The target is a 2'-5' RNA ligase from the Rhizobium/Agrobacterium group, possibly a single domain of the full protein. The site of interest combines a short stretch of strand, one face of a helix and several loops.

Target sequence: MQANRGQLLLSGSDDWPAQRGGSSRSASTLMFVLRPPKDLRLRMHQEAERHGQDQAAGSACPAHLLHLSLLSLGRFDAPPKAIIARAKAAAASIEARPIPITLDSSGFLGGKRQLALYPAKGNQRIVQFGEILGRSLRHHNLPGLVEKQPTPHVTVIHDSGTGDPMSIERNYAWIAGEFTLVFSHHEEARQEEIGRWSLDPKAPPYAAPAEQLRMAV

The starting design is a helical minibinder of 69 residues: QSEEAEKRDDLALTFQDEAMQMLHRAEQGDKKAKKALKETKALYKKFKGGMSYEEAKERLSKIYYEASK

On the target, the strand runs from Leu73 to Phe76, and the helix contributes Ala82, Ile83 and Arg86. The loops include an N-terminal segment around Trp16 and a stretch from Asn141 to Lys148. All structures and outcomes described here are computed predictions, and none comes from a laboratory measurement. Each candidate is made from the best design so far and compared with it.

The first candidate carries A19V, in the binder's first helix, and ranks about the same as the starting design. Neither can be placed on the target with confidence, so there are no dependable contacts to compare. A slightly larger hydrophobic side chain leaves that uncertainty unresolved, and alanine stays.

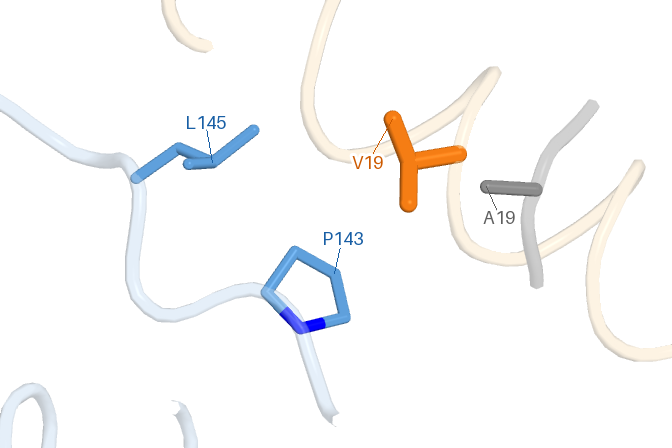
A19V is shown near target Pro143 and Leu145, with the old side chain in gray, the new one in orange and target residues in blue. Throughout, dashed lines are the polar contacts of just the one model drawn; a bond that most other predictions lack is treated as absent in the text.

E27K, further along the first helix, ranks worse. The substitution turns a negative charge positive, but the binder's placement is uncertain both before and after, so no particular contact can be blamed.

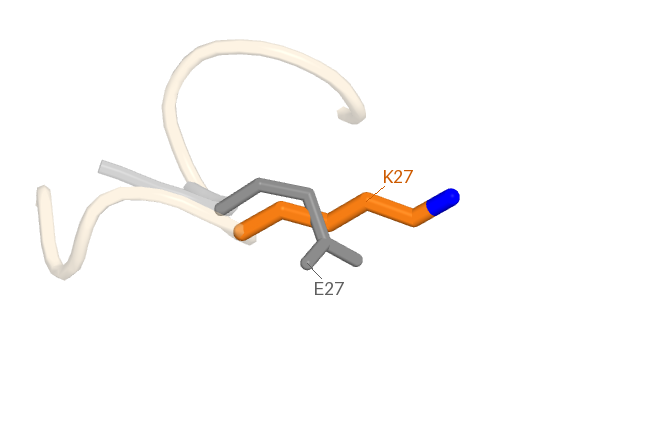
E27K is shown with the old binder laid onto the new pose and no target residue near enough to draw.

With K57Y, in the third helix, the design also ranks worse. A flexible, charged side chain gives way to an aromatic ring. Neither version docks reliably, which leaves the decline unexplained.

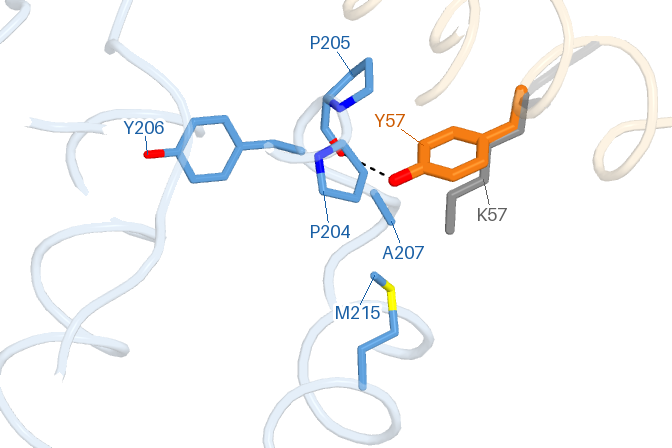
K57Y is shown near target Pro204, Pro205, Tyr206 and Met215, with the old binder laid onto the new pose.

Back in the first helix, M20A gives a worse-ranking candidate. Alanine removes most of a long, adaptable hydrophobic side chain. Losing that surface could matter, although without a settled pose this is only a chemical guess.

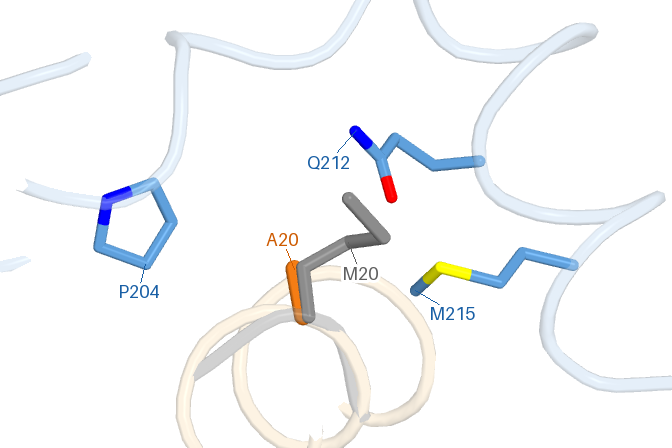
M20A is shown near target Pro204, Gln212 and Met215, with the old binder superimposed on the new pose.

L23R, one helical turn away, ranks worse too. It puts a charge where a hydrophobic side chain was, and again there is no trustworthy placement to interpret. The starting design remains the best design so far.

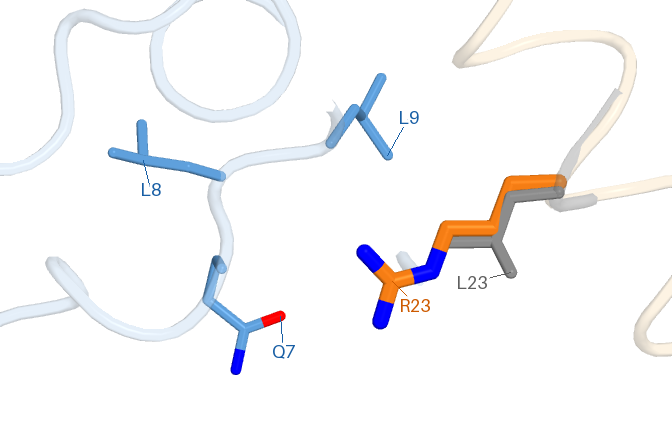
L23R is shown near target Gln7, Leu8 and Leu9, with the old binder superimposed on the new pose.

D17Q, in the middle of the first helix, ranks far better. The binder, previously without a reliable position, now adopts a confident pose in which its Gln17 rests against target Trp16. Glutamine is uncharged, reaches further than aspartate and is more comfortable in a helix. It can also donate hydrogen bonds, and it costs less to shield from water. Any of these properties may contribute to the gain. D17Q is carried forward.

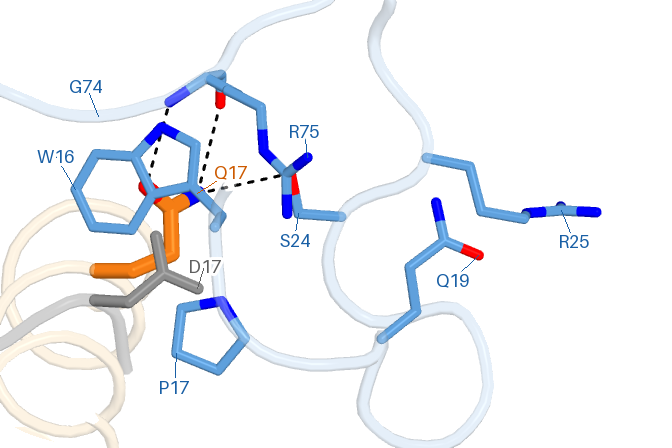
D17Q is shown with target residues including Trp16, Pro17, Gly74 and Arg75.

Next door, Q16Y makes the design rank far worse. Binder Gln16 hydrogen-bonds to the backbone of target Pro143 and Leu145, and with tyrosine in its place the confident pose is lost. A glutamine amide offers both a donor and an acceptor, which suits the exposed backbone of a loop. A bulky ring ending in a hydroxyl probably cannot reproduce that geometry.

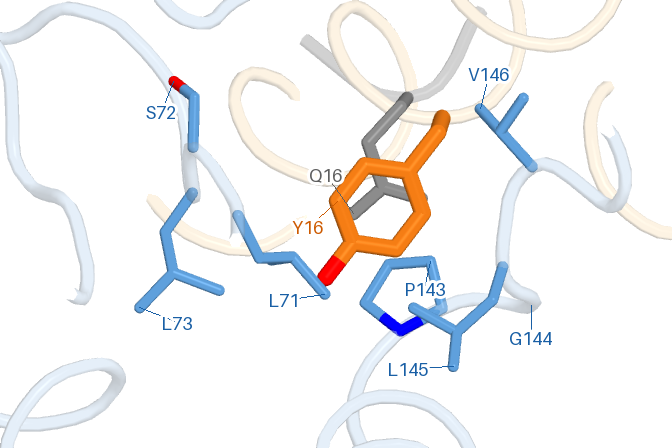
Q16Y is shown with target Leu71 to Leu73 and Pro143 to Val146.

The candidate with Q1M, at the binder's N-terminus, ranks worse. Gln1 only grazes target Leu9, whereas methionine lies against target Arg5. These contacts do not explain the decline, but they show that a new contact at the end of a chain need not improve a design.

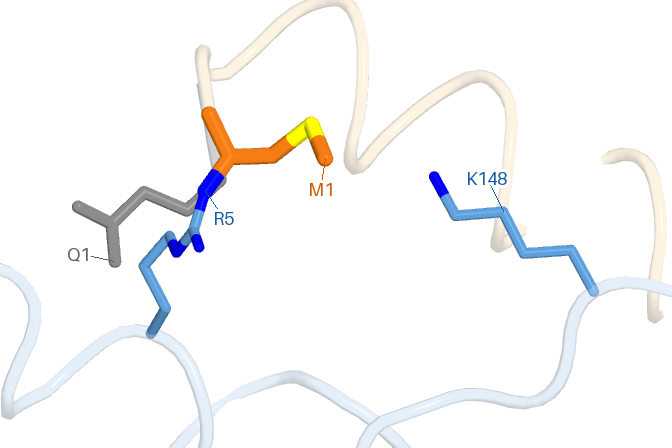
Q1M is shown near target Arg5 and Lys148, with the old binder laid onto the new pose.

Q21I, in the first helix, ranks far worse. Binder Gln21 hydrogen-bonds to the backbone of target Arg75 and packs against Phe76, while the isoleucine variant cannot be placed with confidence. Isoleucine supplies hydrophobic surface, but its side chain cannot form a hydrogen bond. The likely lesson is that this strand calls for a polar partner as well as packing, though the branched shape may also fit poorly.

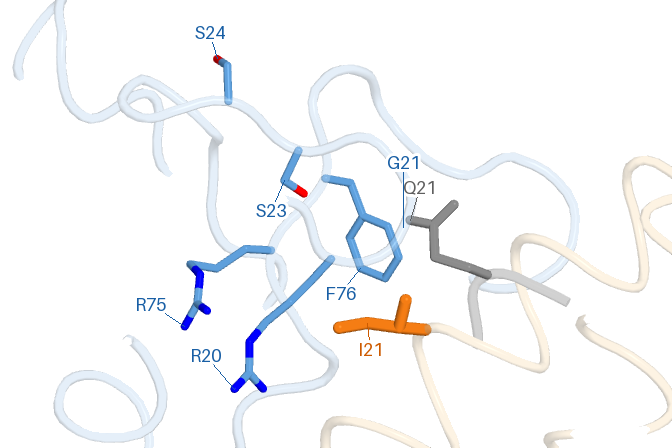
Q21I is shown with target residues including Arg20, Arg75 and Phe76.

With L13K, also in the first helix, the candidate ranks better. Leu13 contacts target Pro17 and Val146, whereas lysine lies against target Trp16 and Pro17. Its long hydrocarbon stem can cover part of an aromatic ring, and its positive charge may interact favorably with the ring face.

Contacts also appear elsewhere: binder Gln16 meets target Trp16, binder Gln21 meets target Gln19, and binder Tyr64 hydrogen-bonds to the backbone of target Arg20. The gain may therefore reflect a broader adjustment of the interface. L13K joins D17Q in the best design so far.

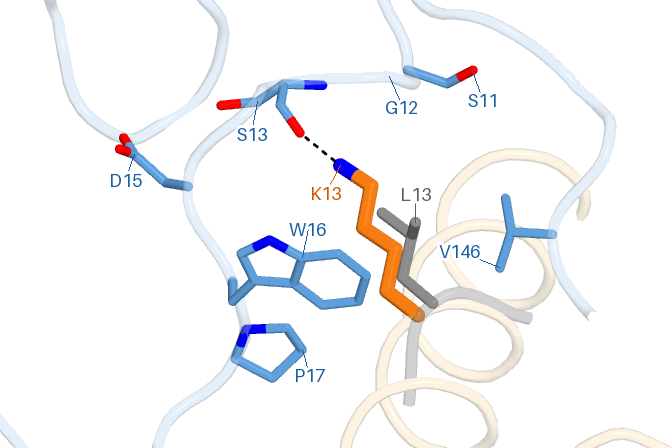
L13K is shown with target residues including Gly12, Trp16, Pro17 and Val146.

E27D shortens an acidic side chain in the first helix by one methylene group, and it ranks better. Both glutamate and aspartate touch target Ala82 and form a salt bridge with target Arg86. Meanwhile, binder Lys41 gains a contact with target Pro143, and binder Lys13 loses its contact with target Pro17.

Because the local partners are unchanged, the reason is uncertain; the shorter acid may let the binder sit a little differently. The salt bridge also suggests why E27K ranks worse, since lysine would face a like charge, although that candidate has no reliable pose to confirm it. E27D is kept.

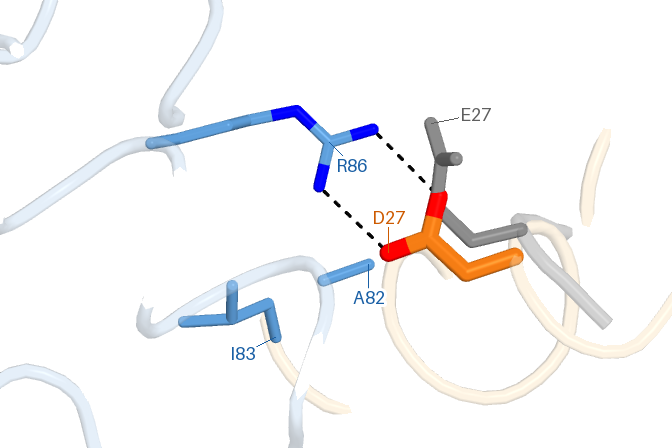
E27D is shown with target Ala82, Ile83 and Arg86.

In the second helix, L37Y produces a candidate that ranks worse. Leu37 hardly reaches target Pro143, while tyrosine packs against it. Binder Met20 and Leu23 gain contacts with target Leu142, and binder His24 gains one with target Ile83, but binder Leu23 and Lys41 both lose Pro143. The larger ring seems to displace existing partners of the proline, and the new packing apparently fails to compensate.

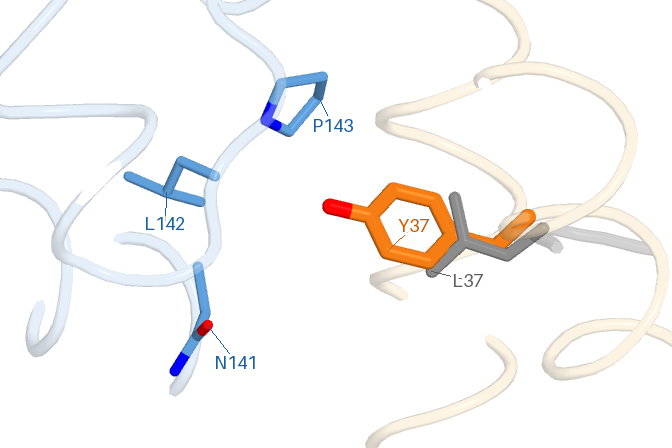
L37Y is shown with target Asn141, Leu142 and Pro143.

E6T, early in the first helix, leaves the ranking essentially unchanged. Neither glutamate nor threonine keeps a consistent contact with the target, which fits a position outside the interface. The substitution is not retained.

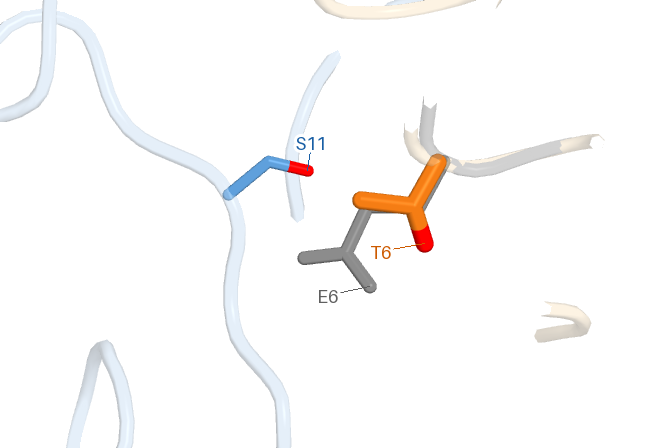
E6T is shown with target Ser11.

Q16V, in the middle of the first helix, ranks far worse. Valine preserves the contact with target Trp16 but cannot make glutamine's hydrogen bonds to the backbone of target Pro143 and Leu145. Binder Tyr44 also loses its hydrogen bond to the Leu145 backbone. Since both a larger and a smaller replacement do badly here, the simplest inference is that the amide and its reach matter more than bulk.

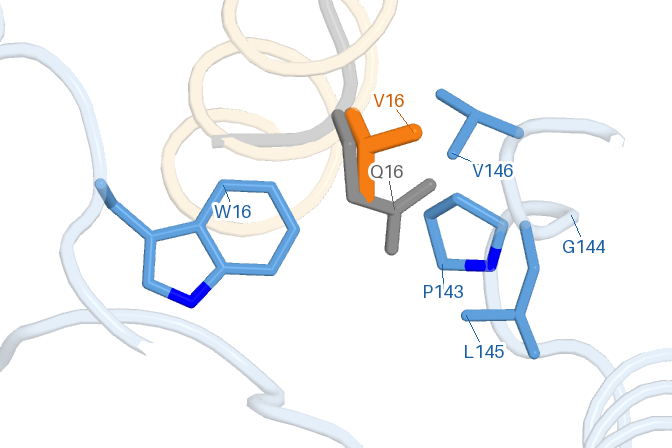
Q16V is shown with target Trp16 and Pro143 to Val146.

D10R reverses a charge in the first helix, and the candidate ranks about level with the best design so far. Neither side chain engages the target steadily. Binder Lys13 and Gln16 both lose their packing against target Trp16, with no clear cost, which cautions against treating those contacts as essential. Asp10 stays.

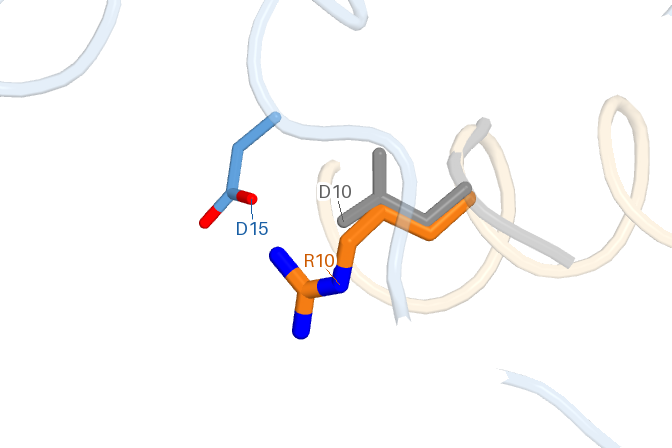
D10R is shown with target Asp15.

The best design overall combines L13K, D17Q and E27D. It ranks far better than the starting design, and its interface is predicted with confidence.

Final sequence: QSEEAEKRDDLAKTFQQEAMQMLHRADQGDKKAKKALKETKALYKKFKGGMSYEEAKERLSKIYYEASK

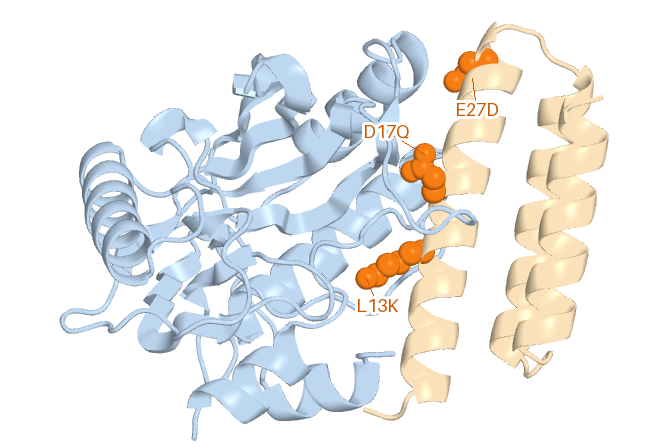
The whole final complex is shown with the target in pale blue, the binder in pale orange and the side chains changed by L13K, D17Q and E27D as orange spheres.

For this target, the predictions favor a helix that presents neutral amides to exposed backbone. Binder Gln16 hydrogen-bonds to the target loop at Pro143 and Leu145, and in the final model binder Gln17 and Gln21 both bond to the backbone of target Arg75. These positions produce the largest changes in rank, each in favor of glutamine.

Beside them lies a largely hydrophobic patch. Binder Ala19, Met20 and Leu23 gather around target Pro143, with Met20 also reaching target Leu73 and Ile83, while binder His24 rests on target Phe76 and Pro80. Sizable nonpolar side chains appear preferable at positions 20 and 23, though that evidence comes from candidates without a reliable pose.

Charged side chains flank this center. At one end, the predictions prefer lysine to leucine at binder position 13, where it meets target Trp16 and the backbone of Gly12, and binder Asp9 pairs with target Lys148. At the other, they favor an acid at position 27, preferably aspartate, opposite target Arg86. From the other helices, binder Lys41, Tyr44 and Ser61 contact target Pro143, Leu145 and Arg20, respectively, although these positions, like Asp9 and His24, are not tested by substitution.

The predictions disfavor aspartate at binder position 17, a positive charge at 23 or 27, trimming Met20 to alanine and placing a bulky tyrosine at 37. They weigh heavily against trading the amides at 16 and 21 for hydrophobic or aromatic side chains.